# A minibinder against a Pandoraea RiboL-PSP-HEPN domain-containing protein

The surface covered by this binder was a mostly helical face of a RiboL-PSP-HEPN domain-containing protein from Pandoraea. Hydrophobic side chains and small serines ran along it, interspersed with charged residues and bordered by a short loop.

Target sequence: MDDVDAMTVIHDYLAENKLRARSLDDVLRSKVVSSVSAFDRLLHDVIHTGMVDIYAGQRASTPKYLGETIPIGIVVRLKVAGDSPNDNVFSRTIQNKLRALSFQSPDKVADGLSYIWAENRKWQKIAAVMGEDETYVRATLETIVRRRNSIAHEADMDAEYKFKRSIDLQLTTDFARFIRKLGETIHGLVH

The starting binder had 65 residues. Its first helix supplied salt bridges, and its second did most of the packing.

Starting sequence: PNLEDMSDEELEALEDEALAEAERQIEEAAEAGASDEEQGRVVMKNIPYLMKLFTQVFFIMVPRH

Co-folded model of the target and the binder:
Amino acid sequence: MDDVDAMTVIHDYLAENKLRARSLDDVLRSKVVSSVSAFDRLLHDVIHTGMVDIYAGQRASTPKYLGETIPIGIVVRLKVAGDSPNDNVFSRTIQNKLRALSFQSPDKVADGLSYIWAENRKWQKIAAVMGEDETYVRATLETIVRRRNSIAHEADMDAEYKFKRSIDLQLTTDFARFIRKLGETIHGLVH
Amino acid sequence: PNLEDMSDEELEALEDEALAEAERQIEEAAEAGASDEEQGRVVMKNIPYLMKLFTQVFFIMVPRH
């Protein structure tokens, strides 16, 4: 997943941006895109690992985990796999299921974490560990994700590049540091 | 250089230096009168390296905390 997903993000960004009219701002835009992509991948990894641990009996289950479904064909394969390789069949099944999801917006993050973390006030807990106000944390994450989405939209309008929103180093640095701190906090709470 | 052996501060400095180097290359091309296409090539040369570096640093630093 790691190298293939990273190459996909890089390829999509490059394919959406033509060589003409490139600037230092495109470098800064790539840092915002990379930050959100890395955060999304971290959430996928954490949730995937947590669900595999629940399956192996190494982590307490949650209502959302227990409510999840798998195809009957997978159940058959799990029975045939025996003692040792069950984690590989289950692990790949969960990986495929999670690939359809994104964990970027506050609601999607909380929903994904519910598979492995039963906390009812997730964002309050996250914000408290970060030493920040809950409303500020959620709003900031939403702002960063919205900016990443607008960057992708602006790349599709490459023939109209002069309509791209400006971006500066300080804003980019603040966004990346926030995302990393958020990732560290979530990882520490649910790892 | 083995990124995993670097401190958080060294990793952040590495990211900052890589951005500053990309900035120097882009500005140098512009000052030399490079065409839009040549300047775009300099940008596009740097972006994959930087995105890889940013991702690597992220996944090294996050588990440390």

Every gain, loss or lack of change described here was estimated by computation rather than measured, as was every structure. Each round made replacements in the best binder so far, called the reference.

## Round 1: Met61 to Val

Binder Met61, late in the second helix, lay against target Arg180. With valine there, the design underperformed the reference in silico by a wide margin. No reliable pose emerged. Valine is shorter and less suited to helices, so it may have cost both reach and helical stability.

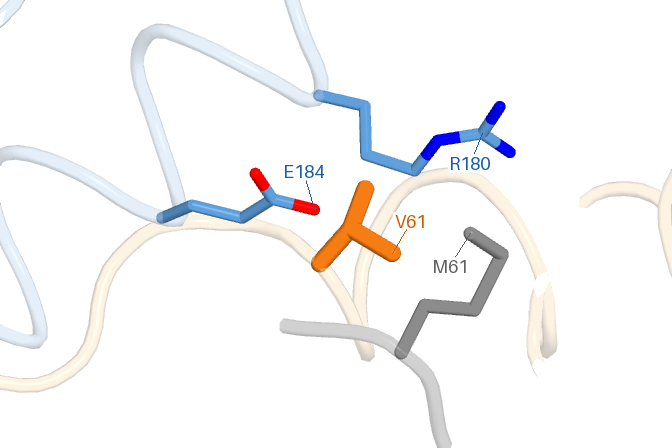
Met61 to Val, overlaid on the reference pose near target Arg180 and Glu184, with the old side chain gray, the new one orange and target residues blue. The close-ups each come from a single predicted structure, whose polar contacts are dashed; the text goes by what most predictions agree on, which may be fewer bonds.

## Round 2: Phe54 to Pro

Proline replaced binder Phe54, which rested on target Lys31 and Ser34. The variant severely underperformed in silico and could not be placed with confidence. Proline lacks the backbone hydrogen-bond donor that a helix needs, so it probably distorted the second helix.

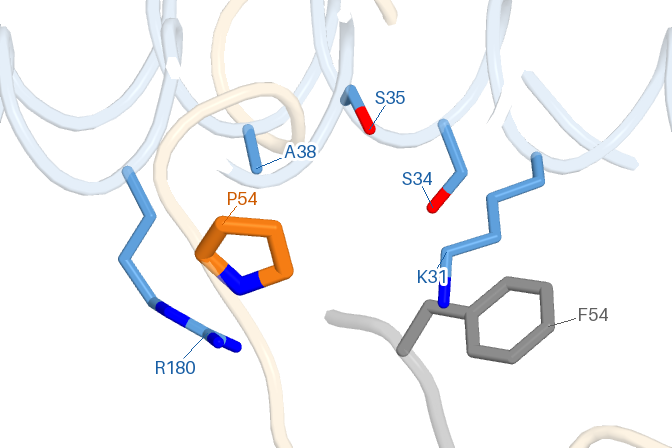
Phe54 to Pro, overlaid on the reference pose near target Lys31, Ser34 and Ser35.

## Round 3: Glu15 to Asp, Glu37 to Tyr and Gly40 to Tyr

Binder Glu15, in the first helix, formed salt bridges with target Lys31 and Arg180. In the binder's second helix, Glu37 had no lasting contact and Gly40 grazed target Arg22. Together, the replacements underperformed heavily in silico, leaving the pose uncertain. A shortened acid or the added aromatic bulk could have been responsible.

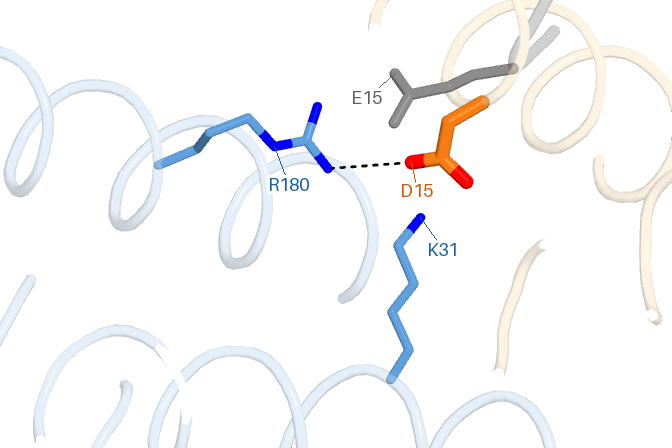
Glu15 to Asp, with target Lys31 and Arg180.

## Round 4: Phe58 to Met

Binder Phe58, on the second helix, sat among target Ala38, Phe39, Leu42, Ile179 and Arg180. In silico, methionine greatly underperformed it, and no dependable complex was predicted. Although hydrophobic, a flexible chain probably could not fill this largely nonpolar patch as a broad ring did.

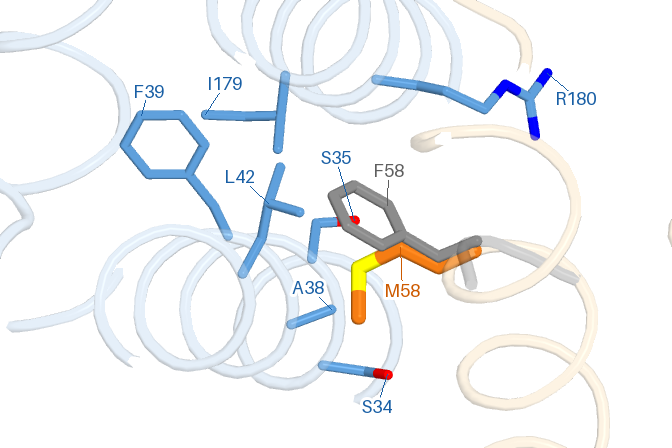
Phe58 to Met, overlaid on the reference pose near target Ala38, Phe39, Leu42 and Ile179.

## Round 5: Leu19 to Met, Asp36 to Phe and Val43 to Phe

Binder Leu19, in the first helix, brushed target Val27, Leu28, Lys31 and Leu169. On the binder's second helix, Asp36 had no steady partner, while Val43 met target Arg22 and Ser23. This combination strongly underperformed in silico and had no convincing placement. Crowding of the target loop was one possible cause, but the replacements were not separated.

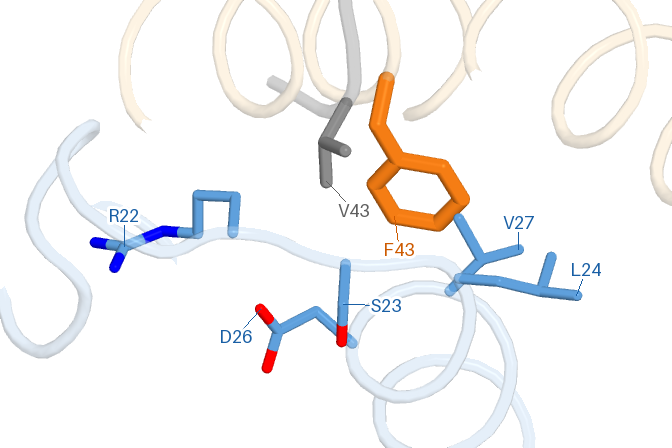
Val43 to Phe, overlaid on the reference pose near target Arg22 and Ser23.

## Round 6: Phe58 to Leu

Leucine took the place of binder Phe58 in the patch around target Phe39 and Leu42. It underperformed the reference substantially in silico, with no trustworthy pose. Alongside the methionine result, this suggested that the patch needed the ring's size or flat shape as well as hydrophobicity.

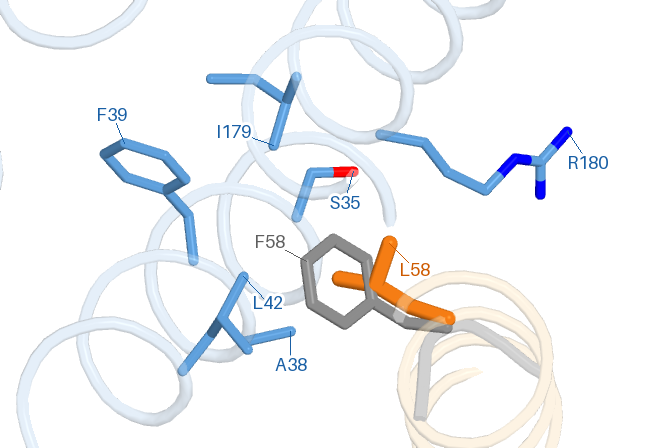
Phe58 to Leu, overlaid on the reference pose near target Phe39, Leu42 and Ile179.

## Round 7: Glu15 to Gly, Lys52 to Val and Met61 to Arg

Binder Glu15 paired with target Lys31 and Arg180, binder Lys52 skimmed target Ile10, and binder Met61 leaned on target Arg180. The variant underperformed sharply in silico, and its position remained unresolved. Glycine removed an acid while arginine brought positive charge toward a basic patch. Either might have hurt, as might valine within a helix.

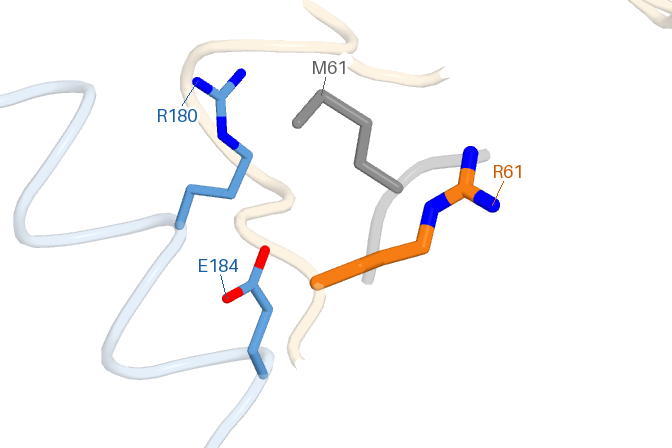
Met61 to Arg, overlaid on the reference pose near target Arg180 and Glu184.

## Round 8: Phe59 to Tyr

Binder Phe59, on the second helix, packed against target Ala38, Arg41 and Leu42. Tyrosine, which adds a hydroxyl, underperformed in silico.

The new ring still met target Arg41 and Leu42, and it hydrogen-bonded to their backbone and to Asp45, but packing on Ala38 was lost. The added bonds may not have repaid that loss and the cost of stripping water from the hydroxyl.

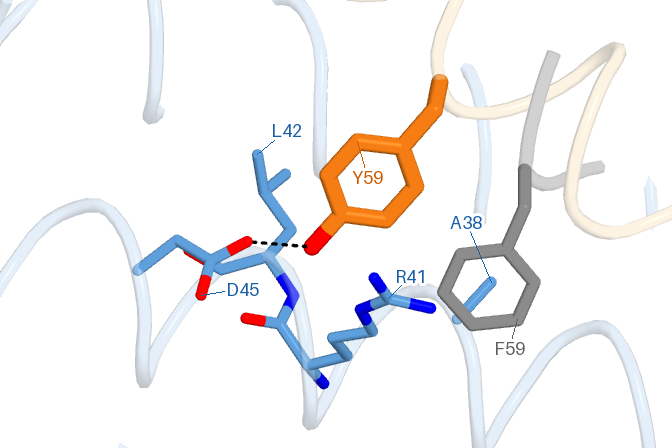
Phe59 to Tyr, with target Ala38, Arg41, Leu42 and Asp45.

## Round 9: Phe59 to Trp

The same binder phenylalanine, beside target Ala38, Arg41 and Leu42, became tryptophan. By a large margin, the design underperformed in silico. It yielded no reliable pose. Since both larger aromatics fared worse, space here was probably limited.

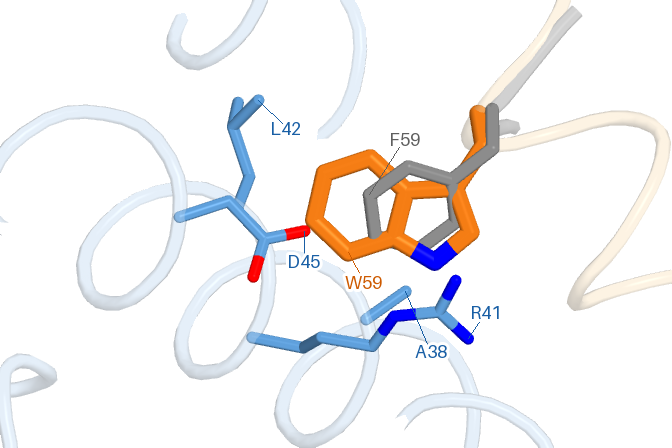
Phe59 to Trp, overlaid on the reference pose near target Ala38, Arg41 and Leu42.

## Round 10: Asp36 to Glu

Binder Asp36, early in the second helix and without a persistent target contact, was lengthened to glutamate. The variant outperformed the starting design in silico and became the reference.

Glu36 found no steady partner either, and binder Met51 lost its packing on target Ser34, so the contacts did not explain the gain. Glutamate's greater preference for helices may have helped.

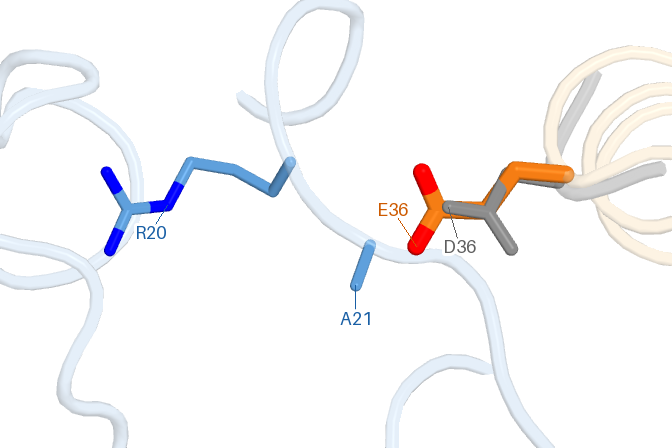
Asp36 to Glu, with target Arg20 and Ala21.

## Round 11: Glu12 to Asp

Binder Glu12, in the first helix, formed a salt bridge with target Arg180. Aspartate roughly matched the reference in silico and was not kept. The bridge survived, suggesting that this position could deliver its charge from a shorter side chain.

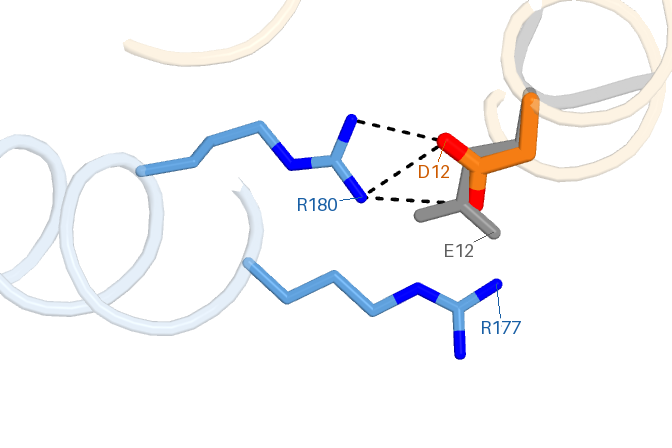
Glu12 to Asp, with target Arg177 and Arg180.

## Round 12: Leu50 to Ile

Midway along the second helix, binder Leu50 touched target Val27. Its isomer isoleucine outperformed it in silico and was carried forward with Glu36.

Ile50 reached both Val27 and Lys31 of the target. Elsewhere, binder Asp16 gained a salt bridge to target Arg177, and binder Leu19 and Ile47 gained packing on target Leu169 and Ser30, respectively. Binder Thr55 lost its hydrogen bond to target Ser34. Moving the side chain's branch may have subtly reseated both helices.

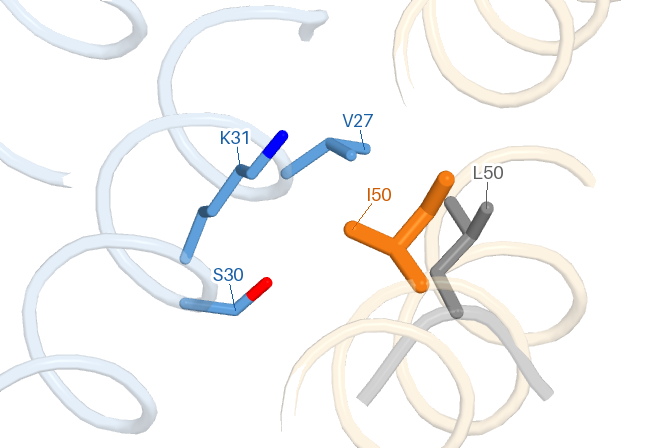
Leu50 to Ile, with target Val27, Ser30 and Lys31.

## Round 13: Ile26 to Asn

Binder Ile26, on the first helix, rested against target Leu24. Asparagine underperformed drastically in silico, giving no credible pose. A polar amide is a poor partner for leucine, and it may also have disturbed packing between the binder's helices.

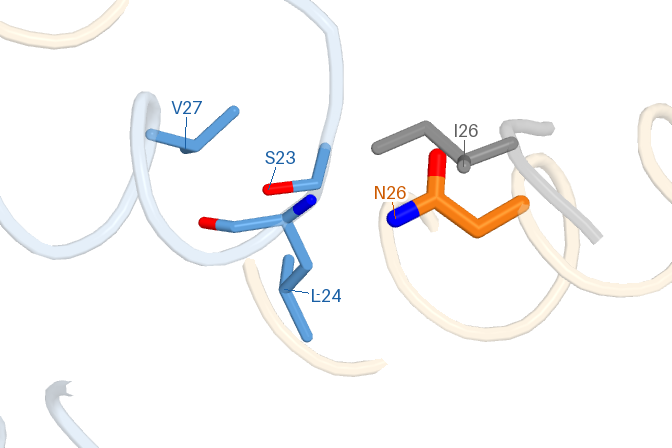
Ile26 to Asn, overlaid on the reference pose near target Ser23, Leu24 and Val27.

## Round 14: Glu36 to Leu

In the current reference, binder Glu36 lightly touched target Arg22. Changing it to leucine produced a design that greatly underperformed in silico and lacked a settled pose. Leucine also favors helices, so helix preference alone could not account for this position. Negative charge or polarity near the target's basic loop probably mattered.

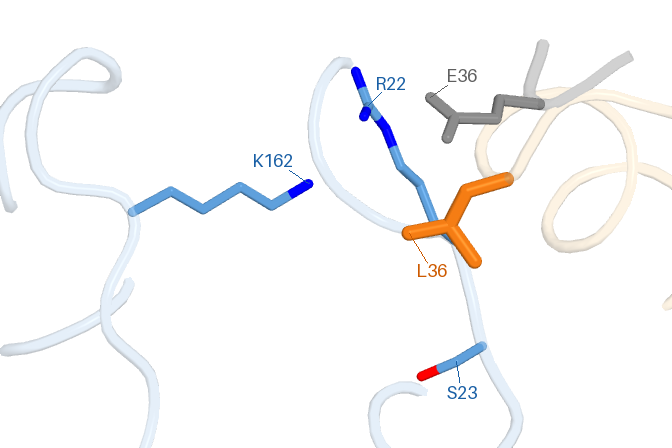
Glu36 to Leu, overlaid on the reference pose near target Arg22, Ser23 and Lys162.

## Round 15: Gly40 to Ser, Lys52 to Arg and Phe54 to Thr

Binder Gly40 made glancing contact with target Ala21 and Arg22, as binder Lys52 did with target Ile10. Binder Phe54 now lay on target Ser34, Ser35, Ala38 and Ala176. The combination outperformed the reference in silico, and all three replacements were kept.

Ser40 hydrogen-bonded to the backbone of target Ala21, and Arg52 formed a salt bridge with target Asp3. Thr54 hydrogen-bonded to target Lys31 while packing against Lys31, Ser34 and Ser35. Binder Met51 regained target Ser34, whereas binder Leu19 lost target Leu28. Better polar pairing plausibly helped, though no single replacement could be credited. An aromatic ring at binder position 54 was evidently dispensable in this setting.

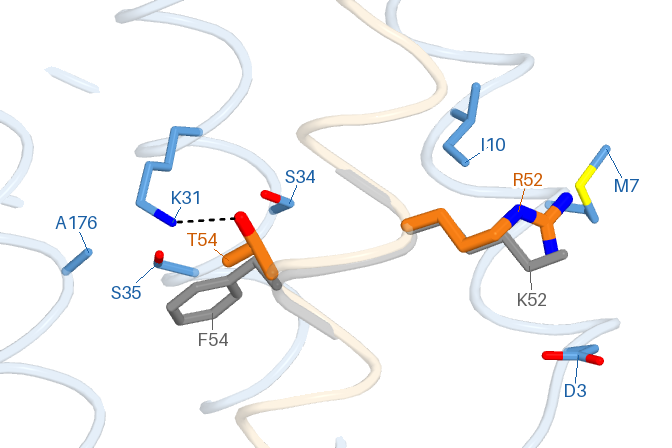
Phe54 to Thr and Lys52 to Arg, with target Asp3, Ile10, Lys31, Ser34 and Ser35.

## Round 16: Glu15 to Asp

Binder Glu15, bridging target Lys31 and Arg180, was shortened with no accompanying replacement. In silico the variant underperformed severely, and no firm pose was found. Spanning these partners probably required the full reach of glutamate, unlike the bridge at binder position 12.

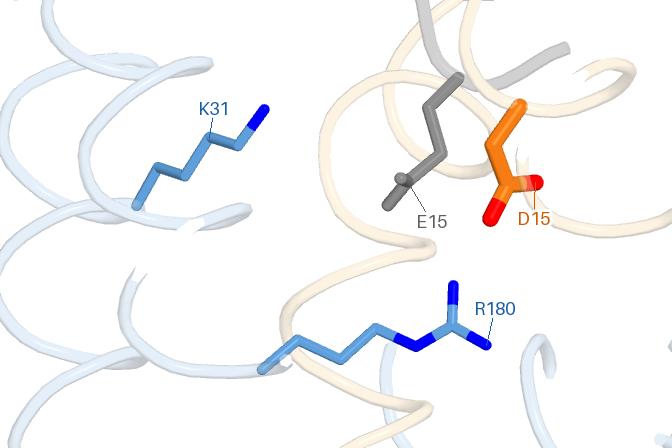
Glu15 to Asp, with target Lys31 and Arg180.

## Round 17: Ile26 to Ser

Serine replaced binder Ile26 opposite target Leu24. This design heavily underperformed the reference in silico and could not be positioned reliably. As with asparagine, the likely cost was the loss of hydrophobic bulk.

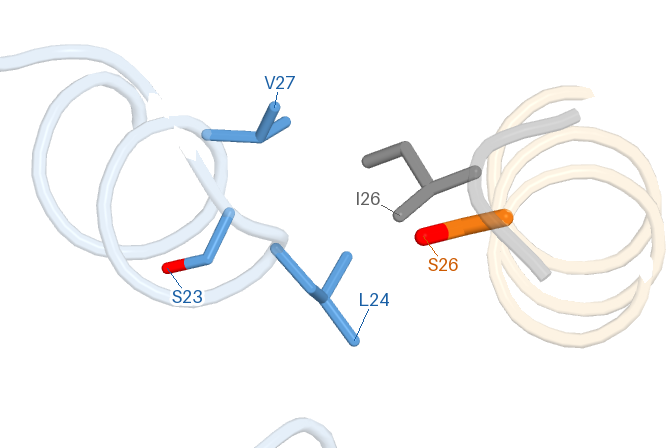
Ile26 to Ser, overlaid on the reference pose near target Ser23, Leu24 and Val27.

## The final design and the target's preferences

The best design came from round 15 and far outperformed the start in silico, with a confidently predicted interface. It carried Asp36 to Glu, Gly40 to Ser, Leu50 to Ile, Lys52 to Arg and Phe54 to Thr.

Final sequence: PNLEDMSDEELEALEDEALAEAERQIEEAAEAGASEEEQSRVVMKNIPYIMRLTTQVFFIMVPRH

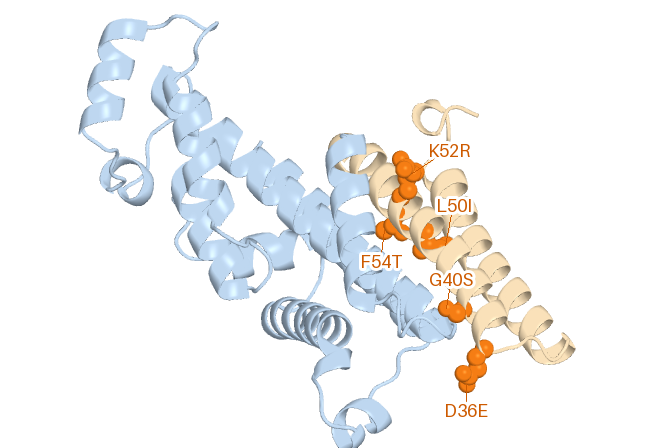
The final complex, with the target pale blue, the binder pale orange and side chains that differ from the start as orange spheres.

The predictions favored a hydrophobic face on the binder's second helix, with phenylalanine at 58 and 59 around target Ala38 and Leu42, methionine at 61 against target Arg180, and isoleucine at 50. Binder Met44, Ile47, Pro48, Met51 and Val62 also carried modelled packing, but were never varied.

On the first helix, the predictions favored glutamate at 15 for target Lys31 and Arg180, either acid at 12, and hydrophobic isoleucine at 26 for target Leu24. Among the second helix's polar positions, they preferred Glu36 and, as a group, Ser40, Arg52 and Thr54.

For predicted binding, the binder changes to avoid were proline at 54, aliphatic substitutes at 58, larger aromatics at 59, valine at 61, a shortened acid at 15, polar residues at 26 and leucine at 36.